Designing a Nanobody Against a DUF6194 Family Protein

A tryptophan on a helix is the landmark of our site, with charged residues and loops around it. The target is a DUF6194 family protein from Actinomycetes, possibly just one domain of it, and the binder is a nanobody. Every structure and every change in binding here comes from computation, with nothing measured at the bench.

The target sequence: MTIVTKNYPGDESSRLERPDMFRVNIPAGKEAFIGWTGHAPGGPAGEDDPSVTDAVIAHPVYGSVGWLAVVNPGKRTGEATRELLRTACQRARARHERRHGA

The starting nanobody: QVQLQESGGGLVQAGGSLRVSCAASGRTSSIQTVAWFRQAPGKEREFLAAMVGDLFTRYGDSVRGRFTISRDYAKNSVDLQLDGLRPEDTAVYYCAARDRGYYLDDEKYYQYWGQGTQVTVSS

Co-folded model of the target and the binder:
């Protein structure tokens, strides 16, 4: 996962120039991506506003490869963000162990 | 198009339990989030619980610890178990569904609604 606090060239739609903004970027896996966004990675782009806070949405750039994003997680998404990050960590650990042996 | 049908409402005494069920039919492959709301006479509709796929559940503050949302694979339904019922839980209980988990506690984002099932809790 990554956390960003500013816009980058080609990744400016979350409008992180606003005061006290940050975005949590989460490699969620296909199942979680479909559940939260309603579409598969690489499918038709979602219509959710990427600058909205406290919402689990497709990453505005890396949604095509299954990343989710949350701008300023709050009451609605704090618990969900934590769960998504836990699952992403478990999936990354499992892939590493299978490739290198347990 | 998706049709939702609630069942399992009825009359129960205070302290009792009831299970309400939501069955979906039609083009259900697009449904990712199922939620339960309720509306008592003269009050606004209130969020109770939602399930995003089989991955995540969230509860409204007023029912946390008393109500449980779950998927029943045998009935192919999303159920809400209502425990510790009180007279103030008397309401019409509504199932709602949509294509994603975005703002799952906000009724205006739900595309499909059932007609509701009455739950009445006597003192």
């Amino acid at each position: 996962m990554t956390i960003v606090t500013k816009n980058y060239p080609g990744d400016e739609s979350s409008r992180l120039e606003r005061p006290d903004m940050f975005r949590v970027n989460i490699p969620a896996g296909k199942e979680a991506f479909i559940g939260w966004t309603g579409h598969a990675p690489g499918g038709p782009a979602g219509e959710d506003d990427p600058s909205v806070t406290d919402a689990v949405i497709a990453h505005p750039v890396y949604g095509s490869v299954g990343w989710l994003a949350v701008v300023n997680p709050g009451k609605r998404t704090g618990e969900a963000t934590r769960e998504l990050l836990r699952t992403a960590c478990q999936r990354a650990r499992a892939r590493h162990e299978r490739r290198h042996g347990a | 198009q998706v049709q939702l049908q609630e069942s399992g409402g009825g009359l129960v005494q205070a302290g009792g339990s009831l299970r309400v069920s939501c069955a979906a039919s039609g083009r259900t492959s697009s449904i990712q989030t199922v939620a339960w709301f309720r509306q008592a006479p003269g009050k606004e509709r209130e969020f109770l619980a939602a399930m995003v796929g089989d991955l995540f559940t969230r509860y409204g503050d007023s029912v946390r610890g008393r109500f449980t949302i779950s998927r029943d694979y045998a009935k192919n339904s999303v159920d809400l178990q209502l425990d510790g019922l009180r007279p103030e839980d008397t309401a019409v209980y509504y199932c709602a569904a949509r294509d994603r988990g975005y703002y799952l506690d906000d009724e205006k984002y739900y595309q499909y609604w059932g007609q509701g099932t009455q739950v009445t809790v006597s003192s």

Numbering runs sequentially along each chain and follows no antibody scheme. That tryptophan is the target's W36, and in the starting model the binder's V52, F56 and L104 gather against it. Nearby, the binder's R100 pairs with target D48, and its D105 with target R76. Every swap is in the nanobody, and each mutant is built on, and compared with, the best design so far.

1. R100V/G101A/Y102H, all in CDR3, is computed to be strongly unfavorable. Originally, R100 forms a salt bridge with target D48, G101 makes a backbone hydrogen bond with target W36, and Y102 rests on target D48, A55 and I57. The mutant has no reliable placement. Valine cannot keep the salt bridge, but we cannot separate that from the other swaps.

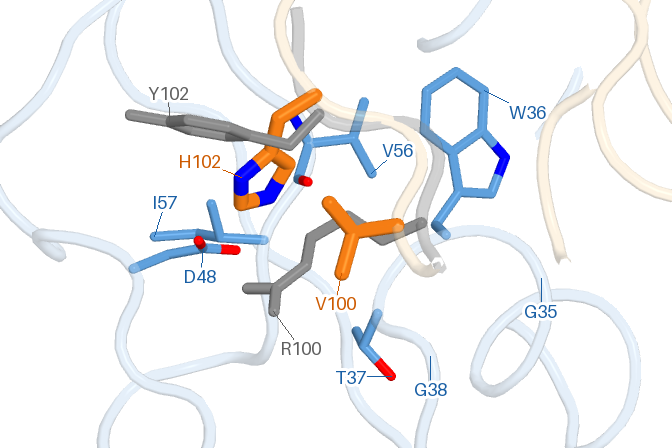
R100V and Y102H overlaid on the earlier pose near target W36, D48 and I57, with old side chains gray, new ones orange and target residues blue. Dashes in these pictures mark polar contacts in a single prediction; a bond that most other predictions lack is treated as absent in the text.

2. D105L, also in CDR3, is expected to reduce affinity sharply. The aspartate lies against target R76 and balances its charge, whereas with leucine the model finds no convincing complex. Leucine is similar in size but uncharged, so the salt bridge probably matters.

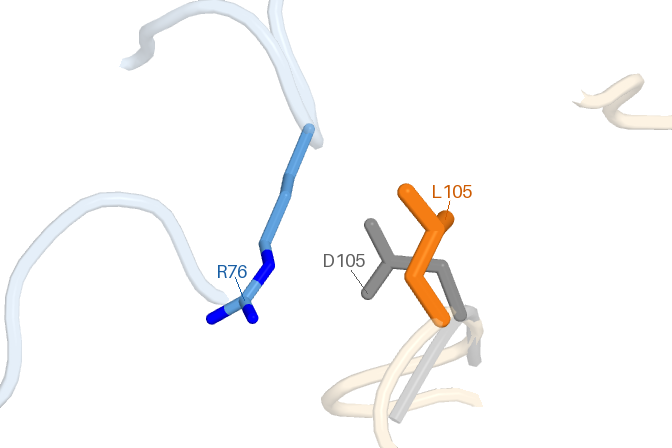
D105L overlaid on the earlier pose beside target R76.

3. Q32S/V52W/D106E, spanning all three CDRs, is computed to be highly unfavorable. The binder's Q32 sits against target I34 and G35, its V52 against target G35 and W36, and its D106 only grazes target R76. After the swaps, the docking is uncertain. Tryptophan may crowd the helix, though no swap is tested alone.

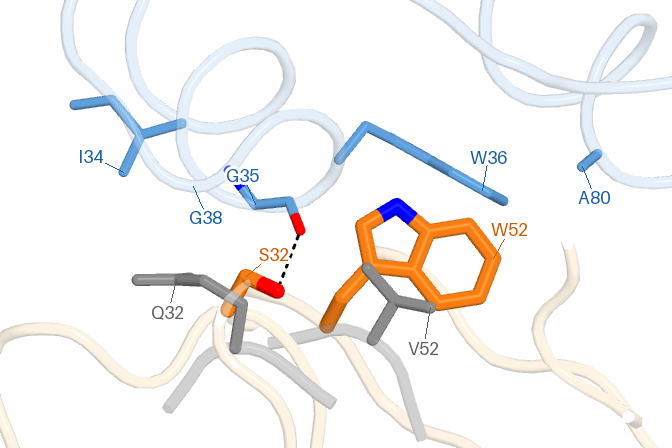
V52W and Q32S near target I34, G35 and W36.

4. R98G, in CDR3, is expected to enhance affinity. Neither arginine nor glycine makes steady contact with the target, but the neighbors shift. The binder's R100 gains hydrogen bonds to the backbone of target W36 and V56, while G101 loses its bond to W36 and Y102 leaves target D48 and I57. Perhaps glycine lets the loop settle in a way that suits R100. We carry R98G forward.

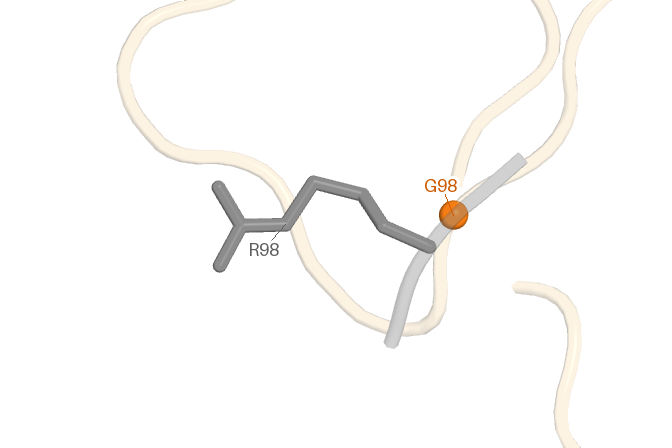
R98G, with no target residue close enough to draw.

5. With Q32R/R58L/Y102V, affinity is expected to fall steeply. Beforehand, Q32 meets target I34 and G35, R58 in CDR2 leans on target R76, and Y102 touches target A55. The mutant cannot be placed with confidence, which leaves the responsible swap unknown.

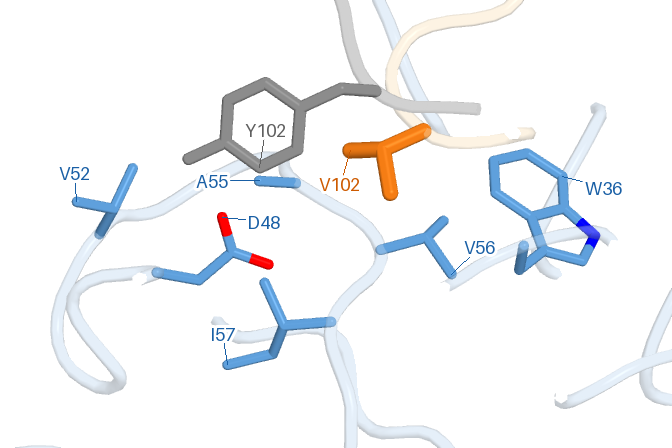
Y102V near target A55, V56 and I57.

6. F56Y, in CDR2, is computed to be about neutral. Both rings nestle against target W36, E79, A80 and E83, and the tyrosine hydroxyl adds a hydrogen bond to E79. That bond may only repay the cost of taking polar groups out of water. We keep phenylalanine.

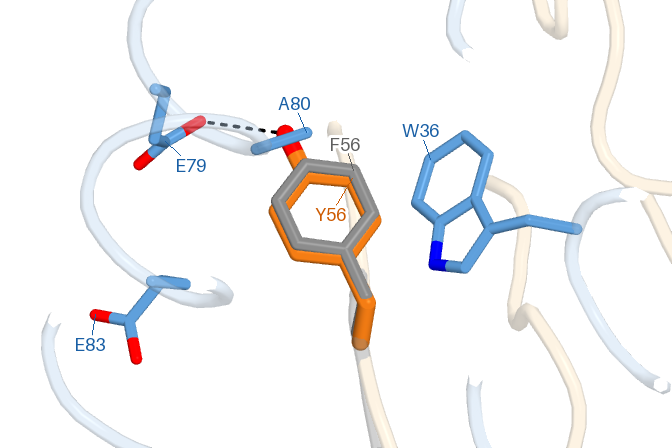
F56Y among target W36, E79, A80 and E83.

7. R100K is expected to reduce affinity greatly. Lysine still lies against target T37, but the salt bridge with D48 and the hydrogen bonds to the W36 and V56 backbone disappear. The binder's G101 regains its bond to target W36, and Y102 returns to target I57, evidently without compensating. Positive charge alone seems insufficient: arginine's flat guanidinium group can reach several partners at once.

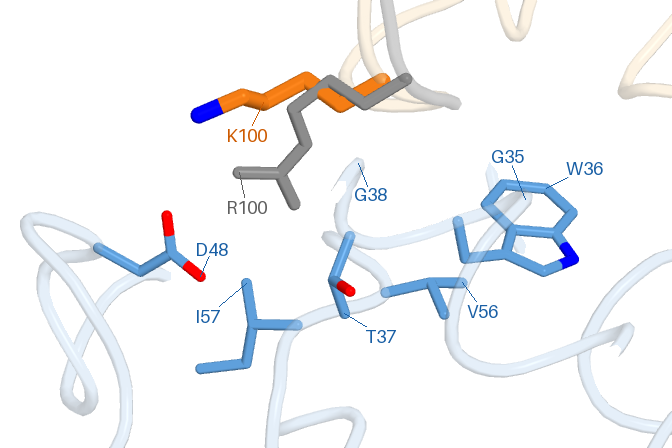
R100K near target W36, T37, D48 and V56.

8. For L55E, in CDR2, the change is computed to be very unfavorable. Leucine covers target E31 and A32, and with glutamate no dependable binding mode emerges. The likely trouble is that we trade a nonpolar contact for a negative charge next to another one.

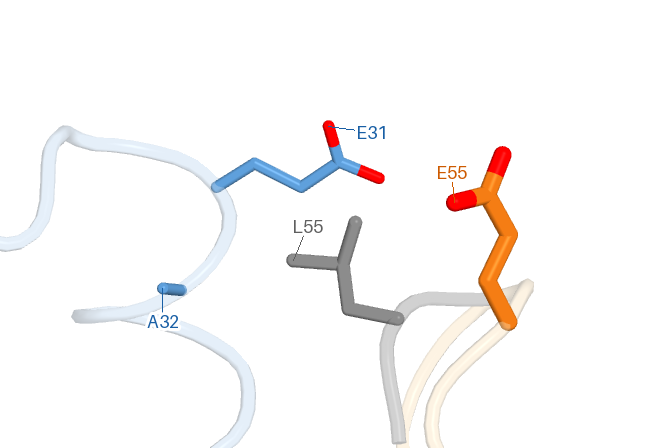
L55E overlaid on the earlier pose beside target E31 and A32.

9. V52K/R100S/Y103H is expected to reduce affinity by a wide margin. The swaps remove the valine against target G35 and W36, the arginine that reaches target D48, and a CDR3 tyrosine that touches target A55 and R76 and bonds to the T53 backbone. The resulting pose is unreliable. Given mutant 7, losing R100 could be enough, but the others may contribute.

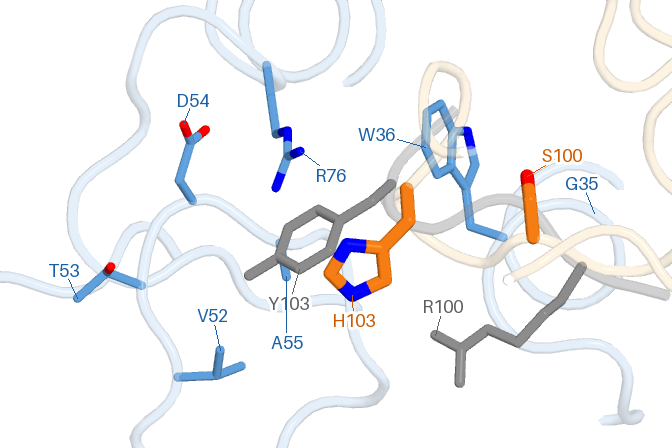
R100S and Y103H overlaid on the earlier pose near target W36, T53, A55 and R76.

10. F56M/R100F/G101K is computed to be deeply unfavorable. Before the swaps, F56 lies against target W36, R100 pairs with target D48, and G101 makes a backbone hydrogen bond with target G35. Afterward, the model cannot settle on a complex. Phenylalanine offers none of arginine's polar bonds, and lysine may not fit so near the helix, but these effects are entangled.

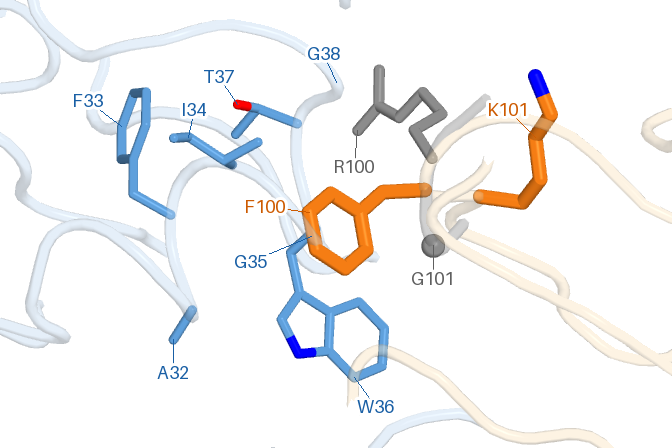
R100F and G101K overlaid on the earlier pose near target G35, W36 and T37.

11. R58Y is expected to reduce affinity substantially. Arginine lies along target R76 despite their like charges, and the tyrosine mutant has no trustworthy pose. Removing that repulsion is apparently not enough. A stiff, bulky ring may fit poorly here, although the contacts do not establish the cause.

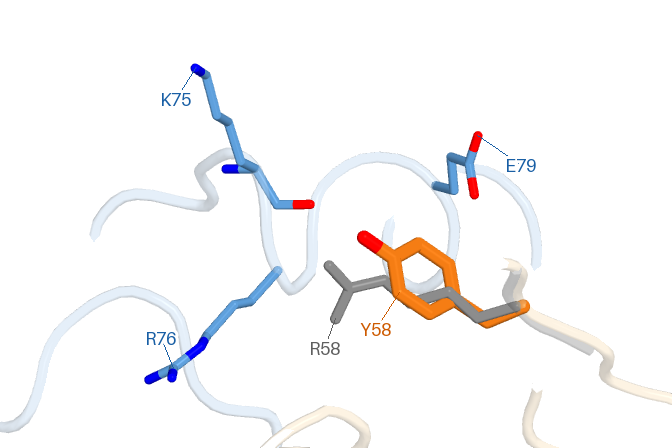
R58Y overlaid on the earlier pose near target K75, R76 and E79.

12. R58S/G101S/Y102L is computed to be strongly unfavorable. The original residues meet target R76, G35 and A55, respectively, while the mutant's placement is uncertain. Glycine permits backbone shapes that serine resists, so G101S is a plausible suspect, though it is not isolated.

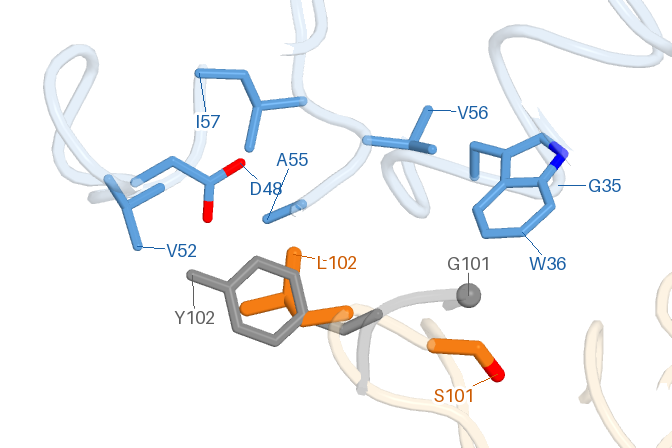
Y102L and G101S overlaid on the earlier pose near target G35, W36 and A55.

13. D99K, in CDR3, is computed to be favorable. Both side chains merely brush target G38, but the neighboring R100 now also rests against target W36. Reversing the charge may suit a site bearing several acidic residues, or may reposition the loop; no contact of the lysine itself explains it. D99K joins R98G in the best design so far.

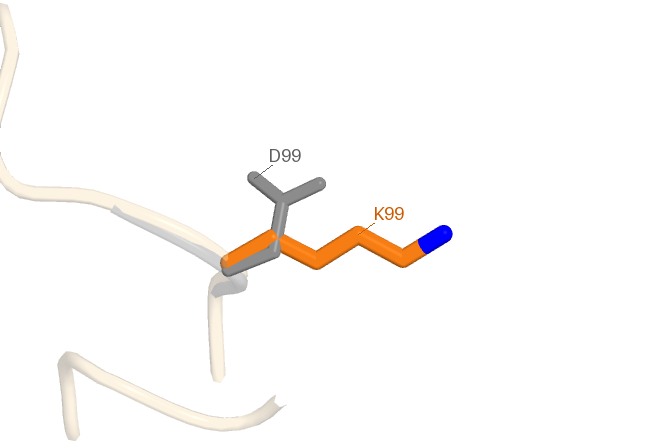
D99K, with no target residue near enough to show.

14. With F56L, we expect a large reduction in affinity. Phenylalanine contacts target W36, E79 and A80, whereas leucine keeps W36 and touches E83 instead. The binder's R58 gains a hydrogen bond to the target R76 backbone, but L55 slips off target E31 and Y103 loses its bond to target T53. Since tyrosine is tolerated, this spot seems to need a flat ring to span it.

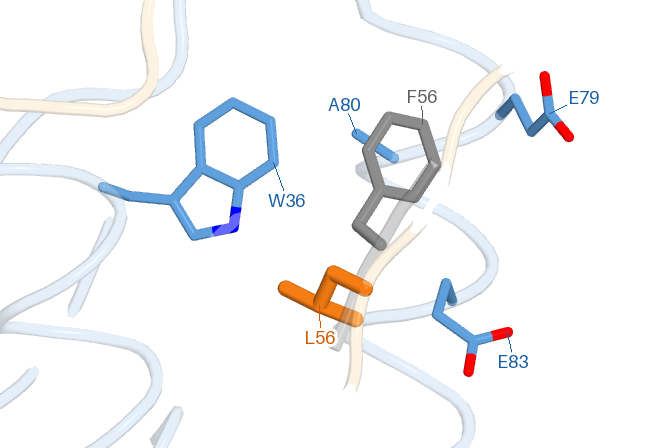
F56L among target W36, E79, A80 and E83.

15. F56W/Y103S/D105E is computed to be highly unfavorable. It enlarges the ring beside target W36, removes the tyrosine lying on target A55 and R76, and lengthens the acid paired with R76. No credible complex results. Any of these could disturb the fit, so we cannot rule out tryptophan or glutamate individually.

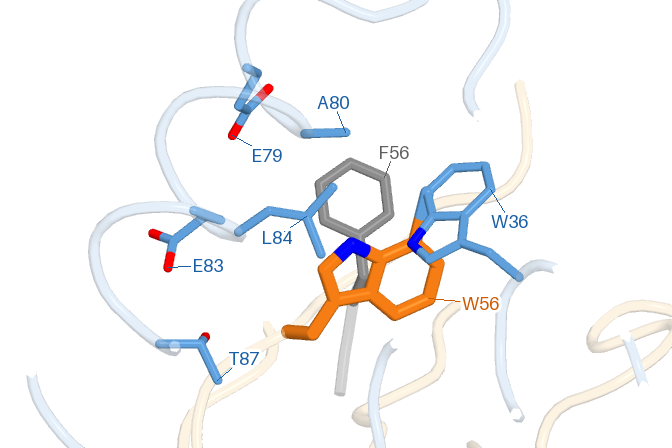
F56W near target W36, E79, A80, E83 and L84.

16. F56Y/R58T/Y102L is expected to enhance affinity. Y56 keeps the ring's contacts, adds target E83 and hydrogen-bonds to target E79. T58 leaves target R76 and just grazes E79, while L102 has only a light touch on target A55. Elsewhere, R100 stops resting on target W36, and Y103 loses its bond to target T53. Relieving the repulsion with R76 may help, but F56Y alone is neutral in mutant 6, and the credit belongs to the combination. We keep all three swaps.

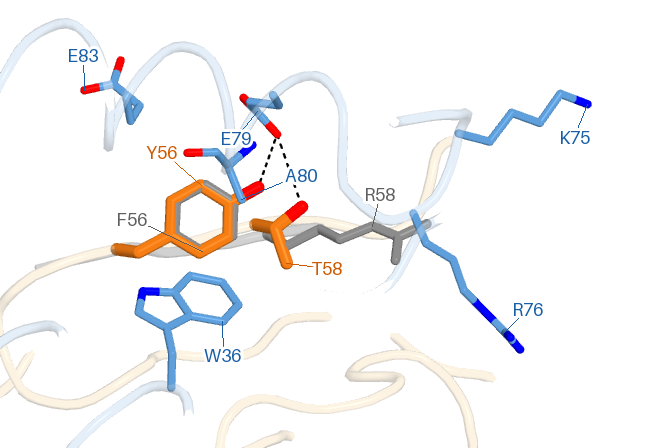
F56Y and R58T near target W36, R76, E79 and E83.

The best design overall therefore carries F56Y/R58T/R98G/D99K/Y102L. Its interface is confidently modelled, and it is predicted to bind far better than the starting nanobody.

The final sequence: QVQLQESGGGLVQAGGSLRVSCAASGRTSSIQTVAWFRQAPGKEREFLAAMVGDLYTTYGDSVRGRFTISRDYAKNSVDLQLDGLRPEDTAVYYCAAGKRGLYLDDEKYYQYWGQGTQVTVSS

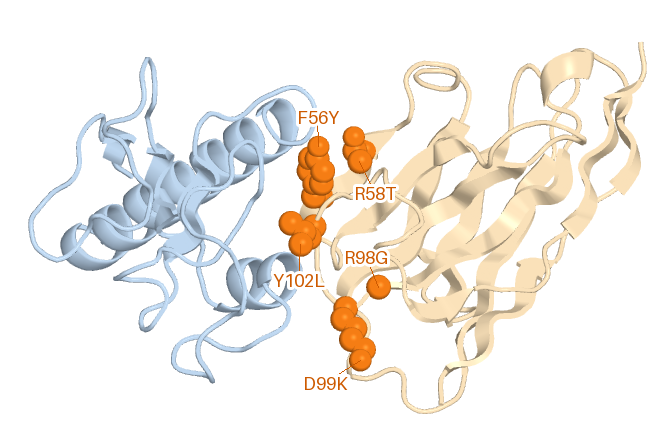
The whole final complex, with the target pale blue, the binder pale orange and side chains that differ from the start as orange spheres.

So what does this target want? The predictions favor surrounding its W36 with the binder's nonpolar V52 and L104 and a phenylalanine or tyrosine at 56. They favor arginine at 100, reaching target D48 and the W36 and V56 backbone, aspartate at 105 opposite target R76, and leucine at 55 over target E31 and A32. The binder's Q32, G101 and Y103 complete the modelled interface, although none is tested alone.

Away from the main contacts, the predictions favor glycine at binder position 98 and lysine at 99, and accept threonine at 58 and leucine at 102 together with Y56. They argue against glutamate at 55, leucine at 56 or 105, tyrosine at 58, and even as mild a swap as lysine at 100.